The binder covers one face of a helix in the Gag-like protein of Dreissena polymorpha, together with the proline-rich loops and short stretches of strand beside it. This surface mixes aromatic and aliphatic side chains with several positive charges. All structures and binding outcomes here are computed, not measured.

Target sequence: MRSVTGLIAGVPESQDLAELQRCLVFSPAMPLSDLSVTNLERVEPYRPAPPGFPRMVKITLLTSIPVPNKILVKCTNIALDIRPCPVQPVRCFNCQGFGHIASRGNCPSATICCRCAGSTCQRRCTNKIRRCANCGGLHSASYQGCPSYKKAVTIATFANFCHLVRGGEQATRT

Starting minibinder: MSKEQEKFLLDIGLEVSANQDKYTSKEEKKILNKLRKEGFSEKMIKKARFFLYTLVYIIPSAKDKKAQEANQ

Backbone model:
Amino acid sequence: MRSVTGLIAGVPESQDLAELQRCLVFSPAMPLSDLSVTNLERVEPYRPAPPGFPRMVKITLLTSIPVPNKILVKCTNIALDIRPCPVQPVRCFNCQGFGHIASRGNCPSATICCRCAGSTCQRRCTNKIRRCANCGGLHSASYQGCPSYKKAVTIATFANFCHLVRGGEQATRT
Amino acid sequence: MSKEQEKFLLDIGLEVSANQDKYTSKEEKKILNKLRKEGFSEKMIKKARFFLYTLVYIIPSAKDKKAQEANQ
């Protein structure tokens, strides 16, 4: 079982999300052990979106199977498309790399300072010049404009996109 | 999508993300035409458009975060 996120559109601003969550099904025959909705939350763009992009609801799914590209509102004939959700990968606070956490035994790399990329300032960084452990730029590893971070976001989001696309292809087979 | 088409779209996503603040409807139109030439179906192009939208508008840029902090 793994957690997958997507975006759905077409949910009125007045719709109670807890009520909606209780009404969402993927198929009358779909077992909840294979695929279930665990969360809904509203998402707003950081800049005005272009026309035709309505307000979105982030859907979180727990699944062991490919996710279909549509979800149904039970007792209606309404179907909502599940679209790719951006994924912000975790940053390891030990090595500053993306895609794992620094929990015991999970990071094989040396400890690296998040502010200067040094190996000797593990508690308090006194360096005046910031240096990113990931891209080498003059910023801390947490900078959201970092090209390595943007690459990691894009790769993670694309993996989620491909997962949803494959699920949709499977769902359209007879 | 073929593996070649997946790589093509990923490379576009990487470029769009790197130039997030410069993304316009004119640039989007060019990208959609590139996808058509690469053999993407119109159904897949609609999905790809949404993928690119999330990279540009749902993920904050450094400029977006700076503007957010200034308003607090």
């Amino acid at each position: 079982m793994r957690s997958v996120t997507g975006l759905i559109a077409g949910v009125p601003e007045s719709q109670d999300l807890a009520e909606l969550q209780r009404c969402l099904v993927f198929s009358p025959a779909m077992p909840l052990s294979d695929l279930s909705v665990t969360n809904l939350e509203r998402v707003e763009p950081y800049r005005p979106a272009p026309p035709g992009f309505p307000r979105m609801v982030k859907i979180t799914l727990l699944t062991s199977i490919p996710v279909p590209n549509k979800i149904l509102v039970k007792c209606t004939n309404i179907a909502l498309d599940i679209r790719p959700c951006p994924v912000q990968p975790v940053r390891c606070f030990n090595c500053q790399g993306f895609g794992h956490i620094a929990s015991r035994g999970n990071c094989p790399s040396a400890t690296i300072c998040c502010r200067c990329a040094g190996s000797t300032c593990q508690r308090r960084c006194t360096n005046k010049i910031r240096r990113c452990a990931n891209c080498g730029g003059l910023h801390s590893a947490s900078y959201q404009g970092c090209p390595s971070y943007k690459k990691a976001v894009t790769i993670a989001t694309f993996a989620n996109f491909c997962h949803l696309v494959r699920g949709g292809e499977q769902a359209t087979r007879t | 999508m073929s593996k070649e088409q997946e790589k093509f779209l990923l490379d576009i996503g990487l470029e769009v993300s790197a130039n997030q603040d410069k993304y316009t409807s004119k640039e989007e139109k060019k990208i959609l035409n590139k996808l058509r030439k690469e053999g993407f179906s119109e159904k897949m192009i609609k999905k790809a458009r949404f993928f690119l939208y999330t990279l540009v508008y749902i993920i904050p840029s450094a400029k977006d975060k700076k503007a957010q902090e200034a308003n607090q």

The binder's first and third helices lie against the target helix around T154, F158 and F161. The third helix and the segment after it also reach the target loops around Y46 and P86. Each design makes replacements in the running best, initially the starting minibinder.

## Design 1: S17H/I59T

Binder S17 hydrogen-bonds to target T154 and, through its backbone, to K150. Binder I59 rests against target P86, Q88 and V153. In terms of predicted binding, S17H/I59T is an improvement, and it becomes the running best.

H17 keeps those bonds, adds one to the target's K150 backbone, and lies against K150 and V153, while T59 only grazes the target. Histidine's ability to both pack and hydrogen-bond may explain the gain, though the replacements are not tested separately.

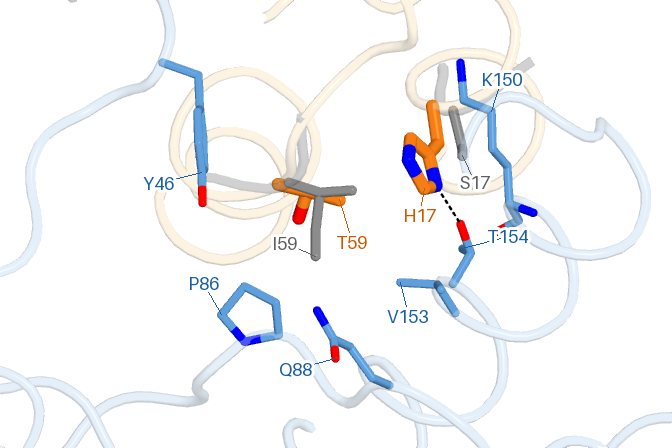
S17H/I59T near target Y46, P86, K150, V153 and T154, with old side chains gray, new ones orange and target residues blue. Dashes in these pictures mark polar contacts in a single prediction; the text follows the consensus of the predictions, so the two can differ.

## Design 2: L14F/I58F

Binder L14 touches target K151 and T154, and I58 touches target V43, P45 and P86. The predicted call on L14F/I58F is that binding hardly changes, so the running best stays.

F14 additionally reaches target I155, and F58 reaches E44 and M56. Binder L10 loses I155, however, so the larger rings may be redistributing contact more than adding it.

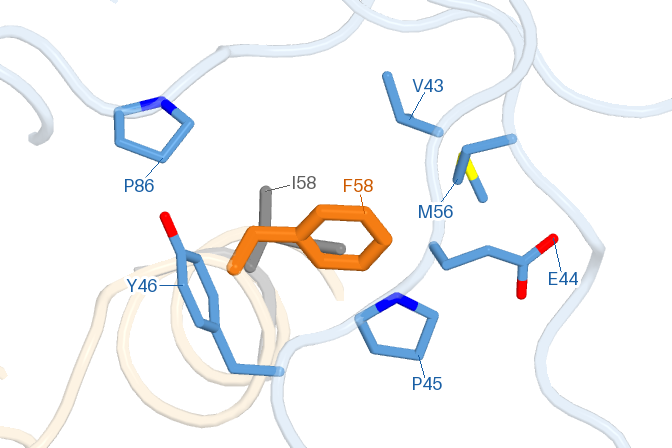
I58F with target V43, E44, P45, Y46, M56 and P86.

## Design 3: L9W/F51Y/S61E

Binder L9 and F51 both meet target F158 and F161, with F51 also against T157. S61 just brushes target R47. Together, the replacements sharply decrease the computed affinity and are dropped.

No reliable bound arrangement emerges. Extra bulk or a polar hydroxyl could disturb the shared hydrophobic patch, but the cause is uncertain.

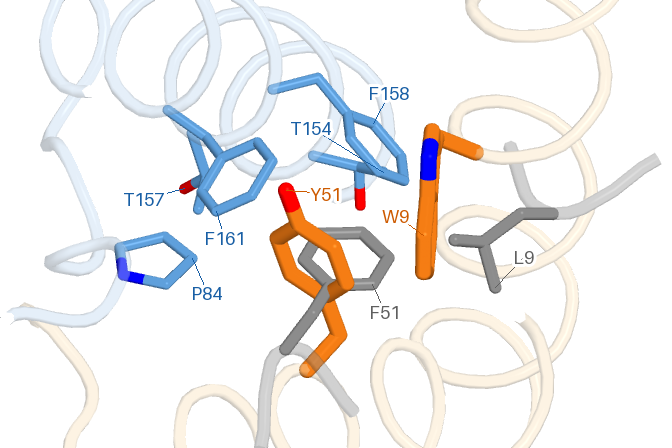
F51Y and L9W with target P84, T154, T157, F158 and F161.

## Design 4: F50R/F51W/P60F

Binder F50 sits among target L7, F53, M56 and R83, F51 lies on the target helix, and P60 touches target Y46. F50R/F51W/P60F probably leaves modelled recognition intact, and it is not kept.

The binder shifts. R50 forms a salt bridge with target D81 but sits near the like-charged R83. W51 retains the helix contacts and adds target P84, while F60 moves to target P86, V87, Q88 and V153. Gains and losses may cancel, and position 51 appears able to hold a larger ring.

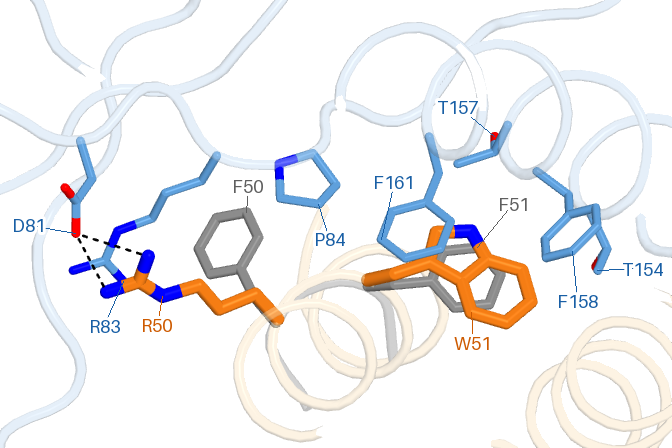
F50R/F51W with target D81, R83, P84, T157, F158 and F161.

## Design 5: D21S/K66R

Binder D21 forms a salt bridge with target R47, while K66 has no lasting partner. For predicted binding, D21S/K66R is neither a gain nor a loss, and the running best stands.

S21 gives up the bridge and R66 remains free. That charge pair seems dispensable, perhaps because water competes well for such charges.

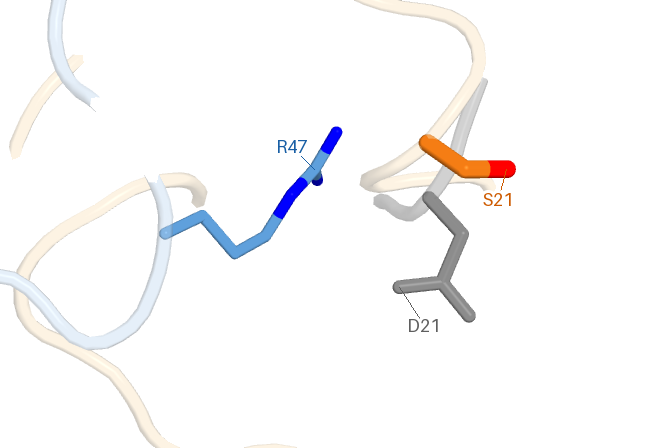
D21S beside target R47.

## Design 6: Y57M/I58W/Q72S

Binder Y57 lies along target R47, P48, A49 and P50, with a backbone-to-backbone hydrogen bond to Y46. I58 touches target V43, P45 and P86, and Q72 is free. The prediction is reduced binding, so the design is set aside.

M57 keeps the backbone bond but packs only against target R47. W58 adds target E44 and M56, and S72 stays free. Losing a flat ring against the proline-rich loop is a plausible cost.

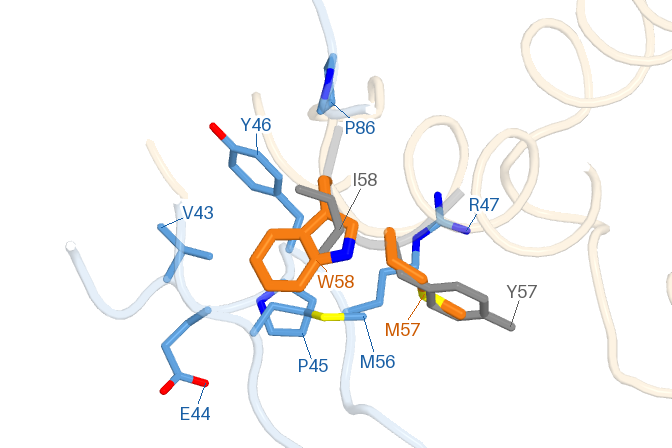
Y57M/I58W with target V43, E44, P45, Y46, R47, M56 and P86.

## Design 7: E28V/F51Y

Binder E28 makes no lasting contact, whereas F51 rests on target T157, F158 and F161. The change greatly lowers the predicted affinity and is discarded.

Y51 touches the same residues and V28 touches none, so these contacts do not explain the loss. Tyrosine also appears in design 3, suggesting that its hydroxyl is poorly accommodated, though V28 could affect the binder's own fold.

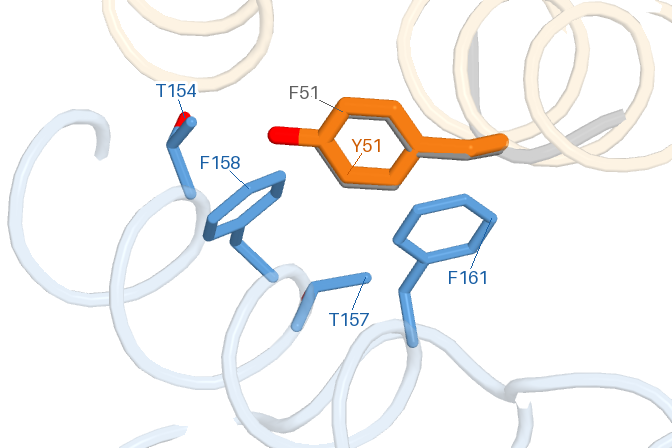
F51Y with target T154, T157, F158 and F161.

## Design 8: H17Y/Q72L

Binder H17 lies against target K150 and V153 and hydrogen-bonds to K150 and T154. Q72 is away from the interface. H17Y/Q72L probably impairs modelled recognition, so H17 and Q72 stay.

Y17 keeps the packing and its own backbone bond, but loses the bonds to target T154 and the K150 backbone. With L72 touching nothing, this suggests that histidine's ring nitrogens matter.

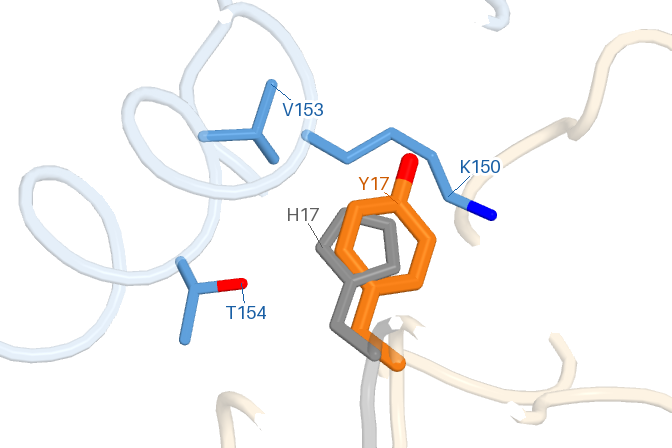
H17Y with target K150, V153 and T154.

## Design 9: L14M/K47E/E69Y

Binder L14 contacts target K151 and T154, K47 leans on target F161, and E69 is free. Computed binding is about level with the running best, which remains in place.

M14 trades target K151 for I155, and Y69 finds target Y143. E47 still touches target F161 and pairs with R83, but it also approaches the negative D81. As in design 4, attraction to one of these target charges may be offset by repulsion from the other.

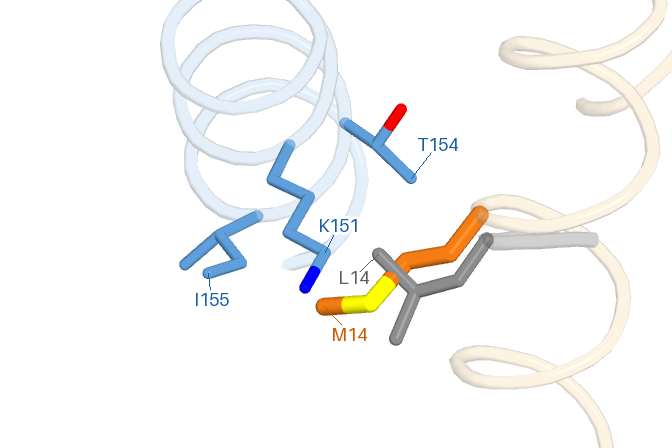
L14M with target K151, T154 and I155.

## Design 10: G13E/F50M

Binder G13 sits just within reach of target T154, and F50 contacts target L7, F53, M56 and R83. G13E/F50M is predicted to reduce binding severely and is not carried forward.

E13 forms a salt bridge with target R173, and M50 touches target P54, M56 and R83. Meanwhile, binder M1 loses target F161, and E6 loses F158 and C162. A long side chain at position 13 may push the first helix away, although M50 could contribute to the loss.

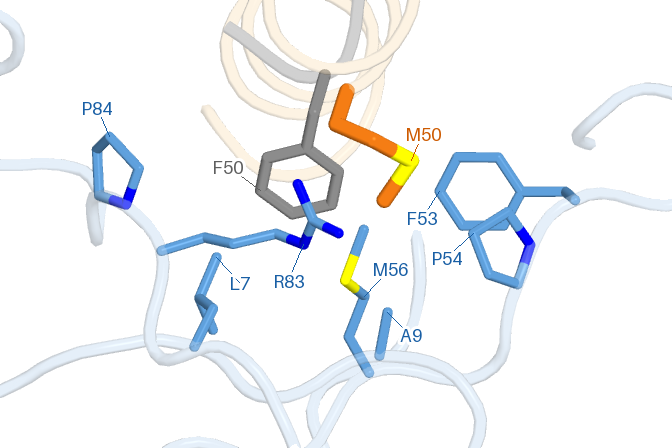
F50M with target L7, F53, P54, M56 and R83.

## Design 11: L9E/G13T

Binder L9 covers target F158 and F161, and G13 skims target T154. With L9E/G13T, the expected affinity falls steeply, and the running best is unchanged.

The complex cannot be placed with confidence. A charge against aromatic rings, or a branched side chain where glycine left little room, could each be responsible.

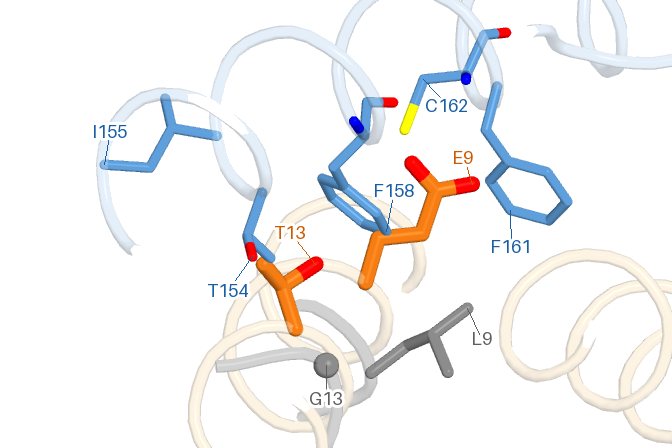
L9E/G13T laid onto the earlier design's pose, with target T154, I155, F158, F161 and C162.

## Design 12: E28I/F51G/K66L

Of these binder residues, only F51 steadily touches the target, at T157, F158 and F161. Modelled recognition is probably badly impaired, and the design is dropped.

No dependable binding mode is found. Glycine removes the whole ring and tends to destabilize helices, making F51G the likeliest cause.

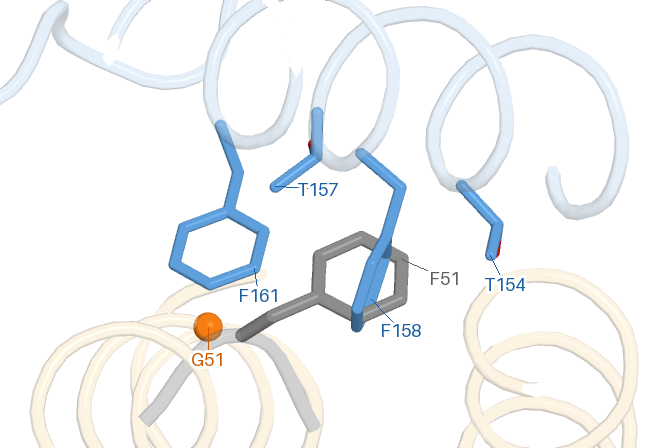
F51G with target T154, T157, F158 and F161.

## Design 13: F50D/Y53R

Binder F50 lies among target L7, F53, M56 and R83, while binder Y53 touches target A49 and F53. Predicted binding improves, making F50D/Y53R the running best.

D50 forms a salt bridge with target R83. Binder R53 keeps contact with target F53, which binder Y57 and I58 now also reach. Charge pairing and repacking around that ring may together outweigh the lost hydrophobic contacts.

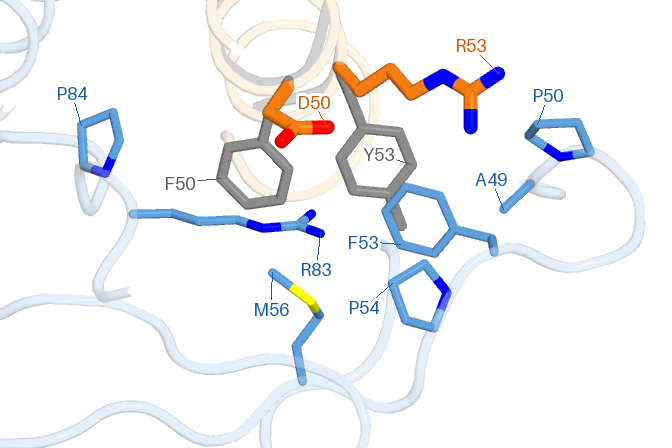
F50D/Y53R with target A49, P50, F53, M56 and R83.

## Design 14: L14I/T59F

Binder L14 meets target K151 and T154, and T59 now rests on target P86. The predicted call is weaker binding, so neither replacement is kept.

I14 preserves its contacts, but F59 turns to target Y46. Binder D64 loses Y46, and binder V56 loses its backbone bond to target R47. The new ring may displace useful contacts along this loop.

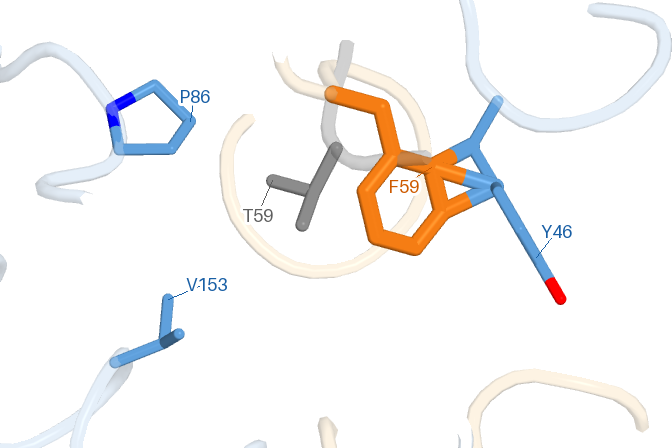
T59F with target Y46, P86 and V153.

## Design 15: Y57L/I58Y/T59V

Binder Y57 spans target Y46 through P50 and touches F53. I58 contacts target L7, V43, F53 and P86, and T59 also meets P86. The replacements decrease the computed affinity and are set aside.

The binder shifts, and its D50 separates from target R83. L57 holds only target Y46, Y58 touches P86 and Q88, and V59 makes little contact. As in design 6, losing the ring at position 57 may be costly, but position 58 changes both times too.

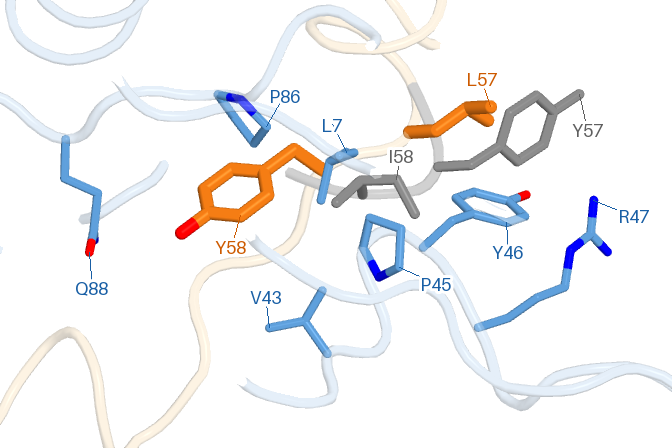
Y57L/I58Y with target L7, V43, P45, Y46, R47, P86 and Q88.

## Design 16: Q20P/F51I

Binder Q20 lightly brushes target R47 and K150, and F51 lies on target T157, F158 and F161. Q20P/F51I probably weakens modelled recognition a great deal, and it is discarded.

P20 touches target R47, and I51 keeps the helix contacts and adds P84. Yet binder M1, E6 and Y57 lose target F161, F158 and R47, respectively. A branched side chain may fit less well than a flat ring, or proline may distort its loop.

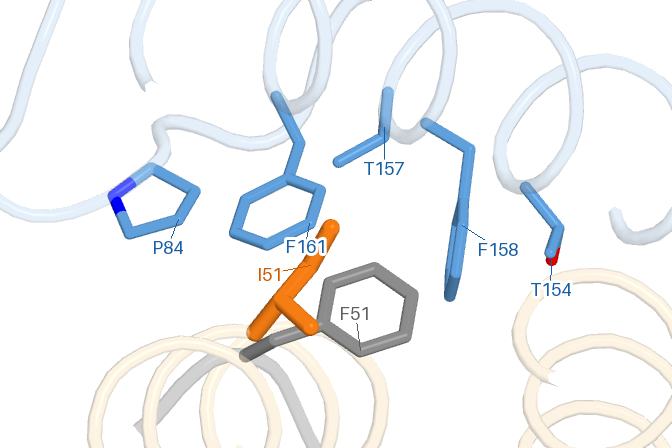
F51I with target P84, T154, T157, F158 and F161.

## Design 17: G13A/I58L/K65L

Binder G13 is close to target T154, I58 contacts target L7, V43, F53 and P86, and K65 touches target Q144. In predicted binding, G13A/I58L/K65L is a step forward and becomes the running best.

A13 still only grazes target T154, L58 keeps just F53, and L65 lies against Y143 and Q144. Alanine may steady the first helix without crowding it, and leucine may suit the Y143 ring, but their contributions cannot be separated.

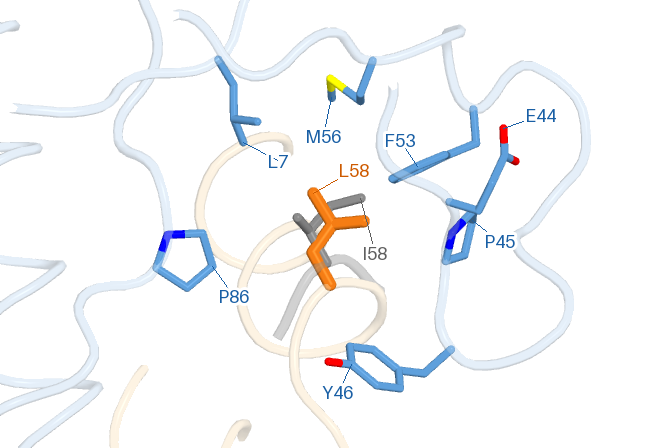
I58L with target L7, E44, P45, Y46, F53, M56 and P86.

## What the predictions favor

Design 17 is the overall best, carrying G13A/S17H/F50D/Y53R/I58L/I59T/K65L. It has a confidently modelled interface and is predicted to bind far better than the start.

Final minibinder: MSKEQEKFLLDIALEVHANQDKYTSKEEKKILNKLRKEGFSEKMIKKARDFLRTLVYLTPSAKDLKAQEANQ

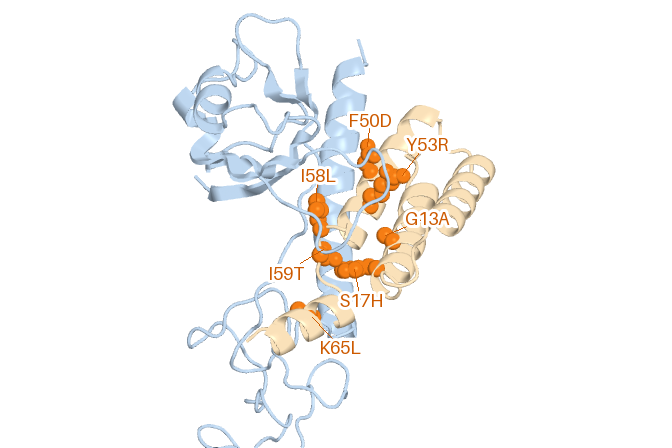
The final complex, with the target pale blue, the binder pale orange and side chains that differ from the start as orange spheres.

Along the target helix, the predictions favor hydrophobic cover for F158 and F161, supplied by binder L9, L10 and F51. Position 51 seems to need an aromatic ring without a hydroxyl, and position 13 a very small side chain. Histidine at binder position 17 suits target K150 and T154, while position 14 tolerates several hydrophobic shapes.

On the loops, they favor binder D50 opposite target R83, binder R53 and L58 against target F53, and binder Y57 along the proline-rich stretch. Binder T59 sits by target P86, and L65 by Y143 and Q144.

Most replacements are tested in groups, so these preferences remain inferences. They argue against charge or extra bulk at binder position 9, larger side chains than alanine at 13, tyrosine at 17 or 51, losing the ring at 51 or 57, and adding one at 59.